Editing an antibody Fv against a RelE/ParE family toxin

The target was a type II toxin-antitoxin system RelE/ParE family toxin from Bacteroidota.

Target sequence: MSKFALEEIDSIRGKQIFSKLIMDGICLFDEFASKLEEQYKSELDAIGYYMEAVANLQSLPDTKFRELKGGKGDVKEYEFKSRHLRVYVMQQKGGKIIVIGGYKNNQSKDILSFRSIKKQFLDSFKDIKS

Starting Fv, numbered sequentially along each chain: VH: QVQLVQSGAEVKKPGSSVKVSCKASGGTFRDYSIHWVRQAPGQGLEWMGGIAPDSGRTDYNQRFKGRVTITADESTSTAYMELSSLRSEDTAVYYCARLDFSPVDDETQDYWGQGTLVTVSS VL: DIVMTQTPLSLSVTPGQPASISCRSSQSLRSYSGLNLLHWYLQKPGQSPQLLIYFASDRASGVPDRFSGSGSGTDFTLKISRVEAEDVGVYYCMQDRQNPFTFGQGTKLEIK

All structures and changes in binding described here were predicted by computer rather than measured.

1. The first round put proline in place of VL Leu37, a CDR-L1 residue that rested against target Tyr49. The variant was a better predicted binder than the starting design and became the template, the design on which further edits were made. Proline kept the Tyr49 contact, while VL Arg97 moved its hydrogen bond from the backbone of target Ser11 to that of Arg13. Because proline restricts the backbone, it may have settled the loop into a favorable shape.

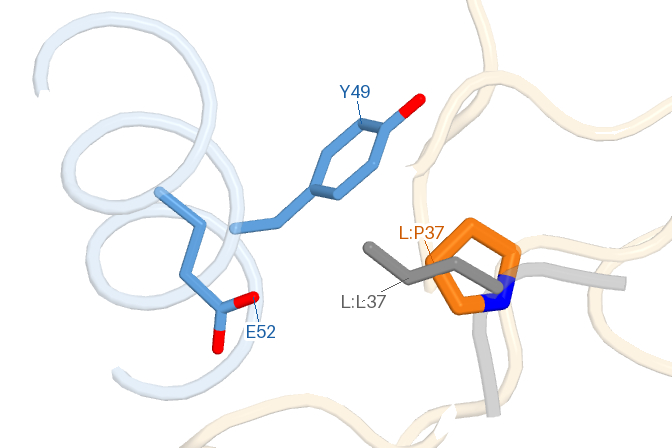
Proline (orange) in place of VL Leu37 (gray), with target Tyr49 and Glu52 (blue). These views use one predicted model apiece and draw its polar contacts as dashes; the description keeps to bonds found in a majority of the models.

2. Next came tyrosine in place of VL Phe55, whose ring in CDR-L2 also met target Tyr49. This design greatly underperformed the template in silico and was dropped. No reliable binding arrangement emerged, so its contacts were unknown. The added hydroxyl may have lacked room or a hydrogen-bond partner.

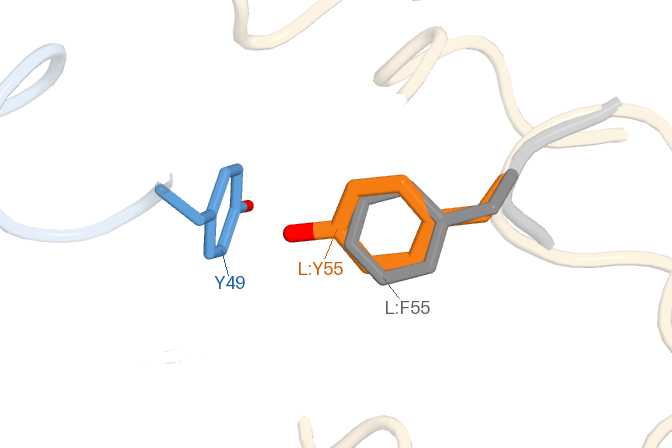
Tyrosine in place of VL Phe55, overlaid on the template's pose, with target Tyr49.

3. This round combined leucine in place of VH Phe101, which lay against target Tyr49, with serine in place of VL Asn99, which contacted target Gln58. The result was a far poorer predicted binder, and the template stood. The complex could not be modelled with confidence. Both edits shrank a contacting side chain and may have loosened the fit, but their effects could not be separated.

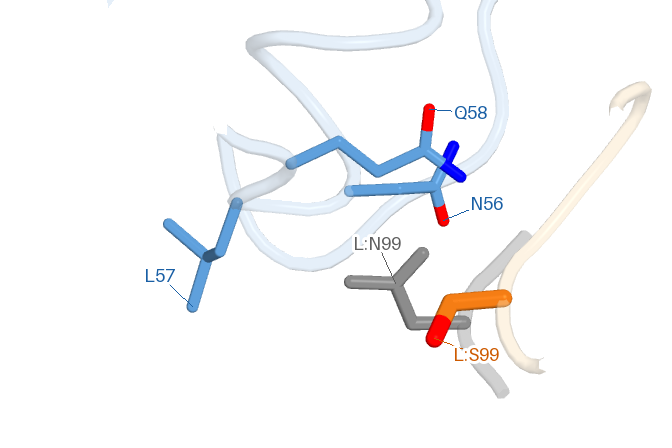
Serine in place of VL Asn99, with target Asn56, Leu57 and Gln58.

4. Arginine went in place of VH Asp54, and leucine in place of VL Ser31. The aspartate had touched target Pro61 and Asp62, hydrogen-bonding to the latter's backbone despite their like charges, while the serine had grazed target Glu52. The variant roughly matched the template in silico and was not kept. Arginine formed a salt bridge with target Asp62, and leucine reached target Tyr49 and Glu52. However, the aspartate's hydrogen bond disappeared, as did one from VL Ser33 to the backbone of target Asp45, so gains and losses may have cancelled.

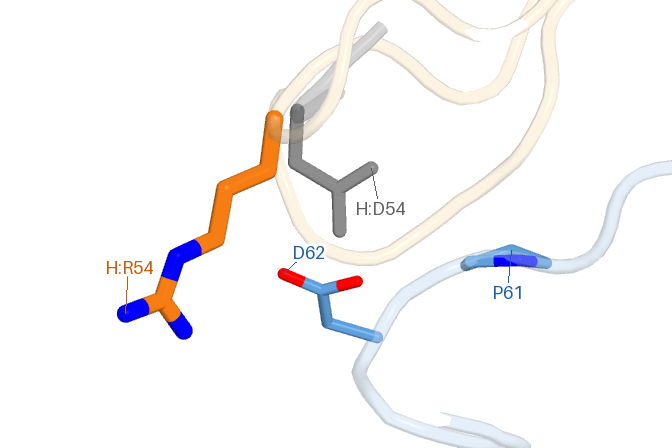
Arginine in place of VH Asp54, with target Pro61 and Asp62.

5. Serine was tried in place of both VH Thr58, which brushed target Ser59, and VH Pro103, which sat against Asp45 and Ala46 on a target helix. The pair underperformed by a wide margin in silico and was discarded. The Fv's position on the target was uncertain. Losing proline could have made CDR-H3 more flexible, although neither edit was tested alone.

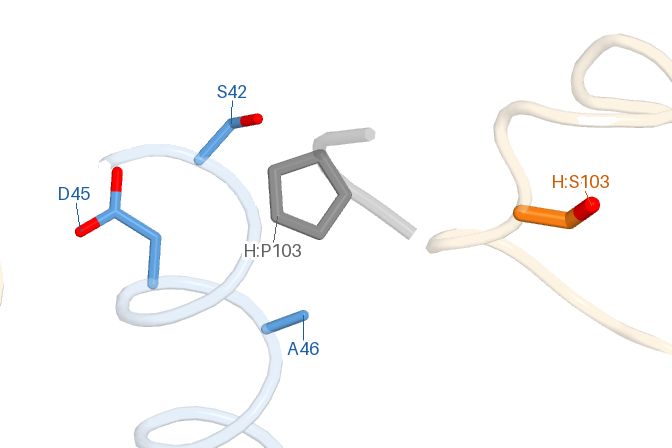
Serine in place of VH Pro103, overlaid on the template's pose, with target Ser42, Asp45 and Ala46.

6. The edits here were lysine in place of VH Arg57, which lightly touched target Ser59, and isoleucine in place of VH Leu99, which had no consistent contact with the target. This design outperformed the template in silico, and both edits were carried forward. Lysine only skimmed target Ser59, and isoleucine found no lasting partner there or elsewhere on the target. The contacts did not explain the gain.

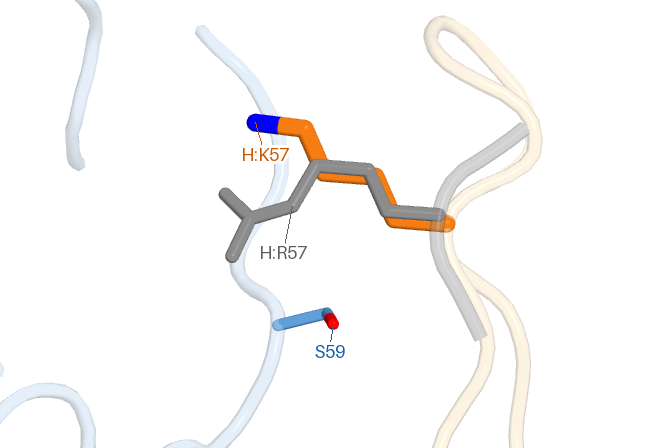
Lysine in place of VH Arg57, with target Ser59.

7. Lysine in place of VL Arg30 was paired with methionine in place of VL Phe55. The arginine had made glancing contact with target Ser11, Arg13 and Glu52, and the phenylalanine had leaned on target Tyr49. A much poorer predicted binder resulted, leaving the template unchanged. No dependable structure was obtained. Together with round 2, this suggested that the site suited a plain aromatic ring, though the lysine could also have contributed.

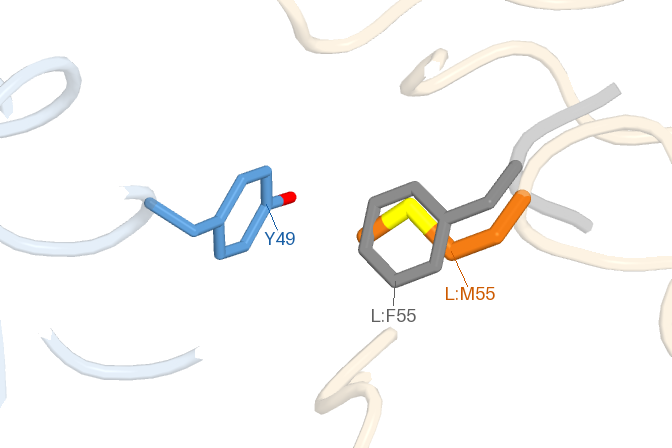
Methionine in place of VL Phe55, with target Tyr49.

8. This round put serine in place of VH Ala52, which contacted target Pro61, and glutamine in place of VL Phe101, which lay against target Gln58. In silico the variant underperformed badly, and it was set aside. Serine gained a hydrogen bond to the backbone of target Leu60, but glutamine scarcely reached target Gln58, and VH Phe101 lost its contact with target Tyr49. The new bond probably could not repay the lost nonpolar packing.

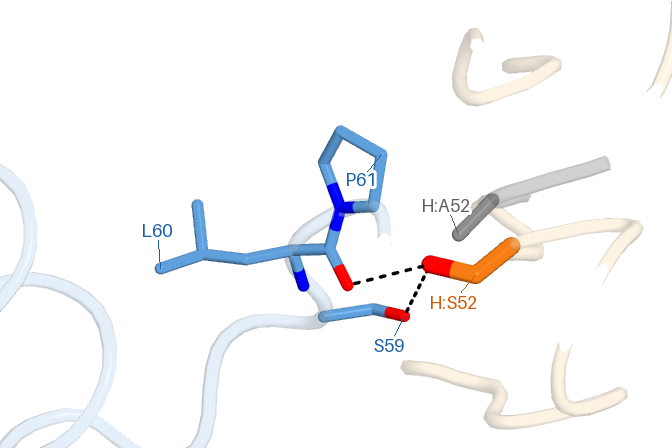
Serine in place of VH Ala52, with target Ser59, Leu60 and Pro61.

9. Glutamate went in place of VH Asp59, and arginine in place of VL Ser31. The aspartate had fitted against target Gln58 and Ser59, hydrogen-bonding to the latter's backbone and side chain, whereas VL Ser31 had only brushed target Ser11 and Glu52. The design was a far poorer predicted binder and was dropped. Its contacts could not be assigned reliably. Glutamate's extra carbon may have spoiled the hydrogen-bond geometry, or arginine may have crowded CDR-L1.

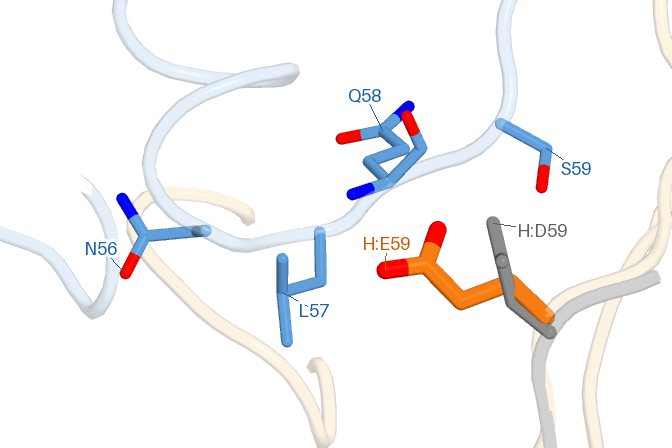
Glutamate in place of VH Asp59, overlaid on the template's pose, with target Asn56, Leu57, Gln58 and Ser59.

10. Tyrosine was introduced in place of both VH Phe101, which pressed on target Tyr49, and VL Ser31, which grazed target Ser11 and Glu52. The variant heavily underperformed in silico, so the template stayed. The prediction settled on no trustworthy arrangement. A buried hydroxyl in CDR-H3 or extra bulk in CDR-L1 could each have been responsible.

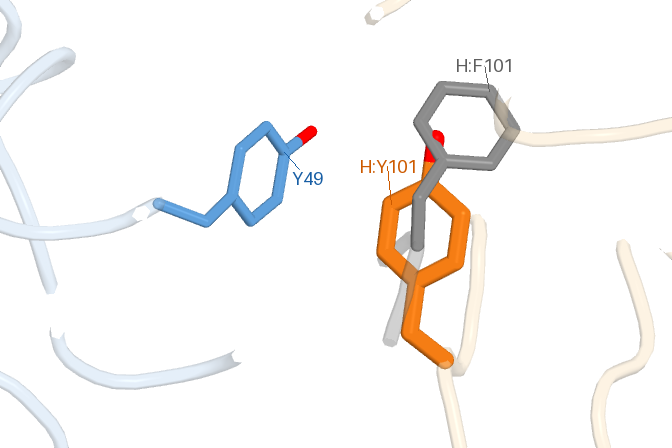
Tyrosine in place of VH Phe101, overlaid on the template's pose, with target Tyr49.

11. Leucine in place of VH Phe101 returned, now with methionine in place of VL Asp96. Both old residues had touched target Tyr49, and the aspartate had hydrogen-bonded to it. This was a poorer predicted binder and was not retained. Leucine made no persistent target contact, and methionine held Tyr49 through a backbone hydrogen bond. VL Arg97 lost its bond to the backbone of target Arg13, while VH Glu107 pressed against target Arg83 but neared the like-charged target Glu43. Looser packing around target Tyr49 was a plausible cause.

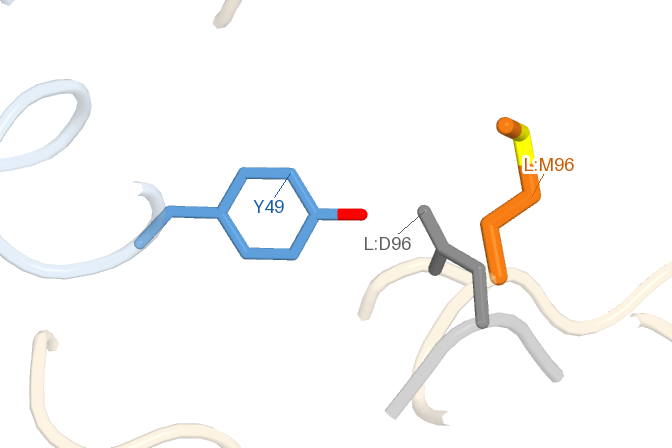
Methionine in place of VL Asp96, with target Tyr49.

12. A single edit put glutamate in place of VL Gln98, a CDR-L3 residue in faint contact with target Asn56. The variant was about as good a predicted binder as the template, which remained in use. Glutamate lightly touched target Asn56 and Gln58. The position was probably too peripheral for the added charge to matter.

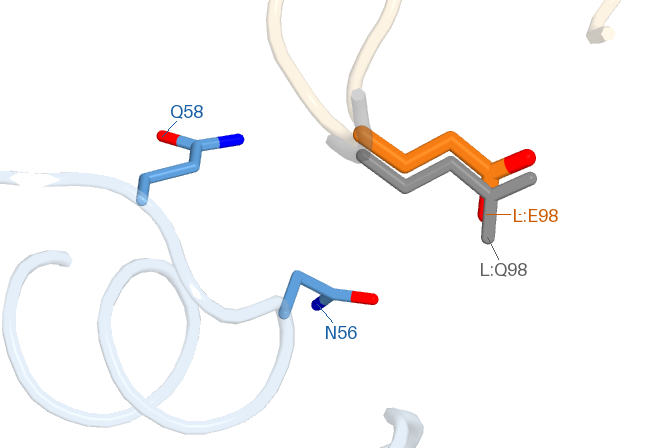
Glutamate in place of VL Gln98, with target Asn56 and Gln58.

13. Phenylalanine in place of VH Ser33 came with tyrosine in place of VL Arg30. The serine had skimmed target Ser59 and Pro61, and the arginine target Ser11, Arg13 and Glu52. The design outperformed the template in silico and replaced it. Phenylalanine settled against target Ser59, while tyrosine made no stable target contact. VL Ser33 shifted from target Asp45 to Gly48 and Tyr49, VL Leu35 also reached target Tyr49, and VH Ala52 lost target Pro61. Fuller packing may have explained the gain, but neither edit could be credited alone.

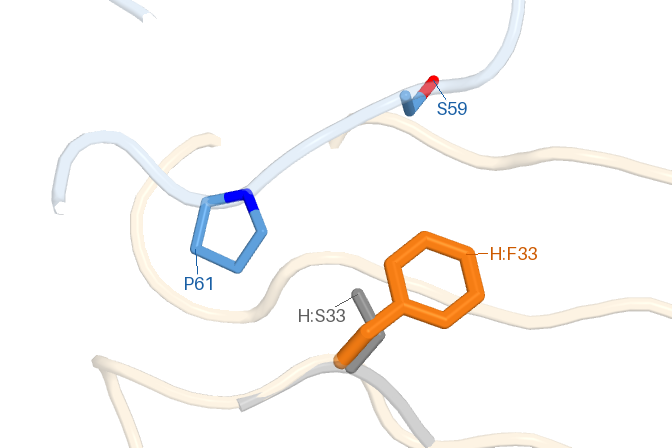
Phenylalanine in place of VH Ser33, with target Ser59 and Pro61.

14. This round put phenylalanine in place of VH Tyr32 and arginine in place of VH Lys57, residues in marginal contact with target Pro61 and Ser59, respectively. The variant ran about level with the template in silico and was not adopted. Both light contacts persisted, arginine also brushed target Leu60, and VL Ser33 lost target Tyr49. Reversing one edit from round 6 thus showed no clear cost, although the accompanying edit could have masked one.

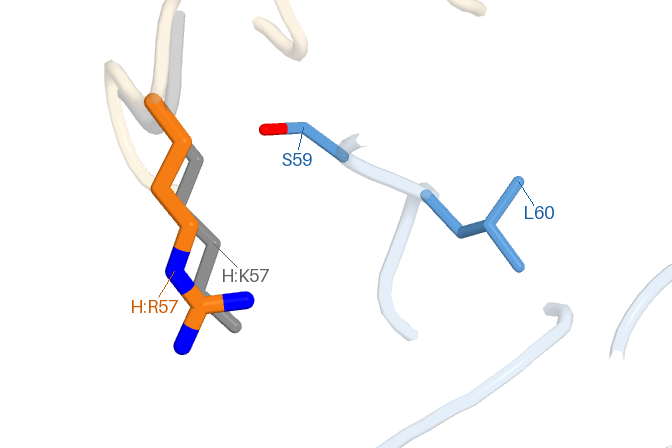
Arginine in place of VH Lys57, with target Ser59 and Leu60.

15. Glycine went in place of VL Ser28, which grazed target Arg13, and asparagine in place of VL Ser33, which met target Gly48 and Tyr49 and hydrogen-bonded to target Glu52. The result was a comparable predicted binder, and the template was retained. Glycine had no regular target contact, while asparagine turned to target Asp45 and bonded to its backbone. VL Asp96 gained a backbone hydrogen bond with target Gln58, but it and VL Leu35 no longer packed against target Tyr49. The new polar contacts seemingly offset those lost.

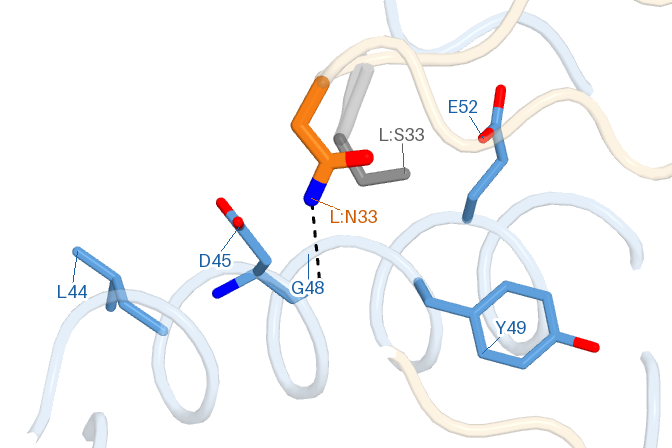
Asparagine in place of VL Ser33, with target Leu44, Asp45, Gly48, Tyr49 and Glu52.

The best design was that of round 13, a far better predicted binder than the start, with a confidently modelled interface. It carried VH Phe33, Lys57 and Ile99, together with VL Tyr30 and Pro37.

Final sequence: VH: QVQLVQSGAEVKKPGSSVKVSCKASGGTFRDYFIHWVRQAPGQGLEWMGGIAPDSGKTDYNQRFKGRVTITADESTSTAYMELSSLRSEDTAVYYCARIDFSPVDDETQDYWGQGTLVTVSS VL: DIVMTQTPLSLSVTPGQPASISCRSSQSLYSYSGLNPLHWYLQKPGQSPQLLIYFASDRASGVPDRFSGSGSGTDFTLKISRVEAEDVGVYYCMQDRQNPFTFGQGTKLEIK

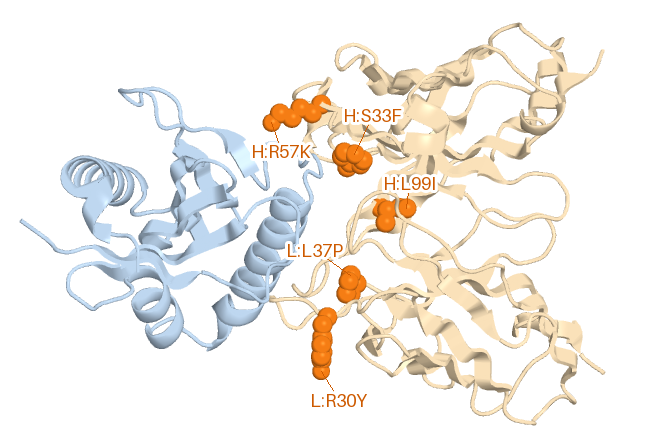
The whole final complex, with the target pale blue, the binder pale orange and the side chains that differ from the start as orange spheres.

The predictions favored a binder that surrounded target Tyr49 with phenylalanines at VH 101 and VL 55, leucine at VL 35 and a hydrogen-bonding aspartate at VL 96. Nearby, proline at VL 37 was the only edit shown to help on its own. Along the target loop from Gln58 to Asp62, the favored design used short, hydrogen-bonding aspartates at VH 54 and 59 and aromatic rings at VH 33 and VL 101. VH Pro103, VH Val104 and VL Tyr32 supplied further packing, while VH Asp100 and Glu107 formed salt bridges with target Lys64 and Arg83, respectively.

The predictions disfavored tyrosine at VL 55. On the less direct evidence of paired edits, they also argued against replacing either chain's Phe101, lengthening VH Asp59 or removing VH Pro103. Adding a salt bridge or a peripheral charge brought no evident gain in the variants tried. Overall, they favored preserving the aromatic contacts and close hydrogen bonds while filling in the packing around them.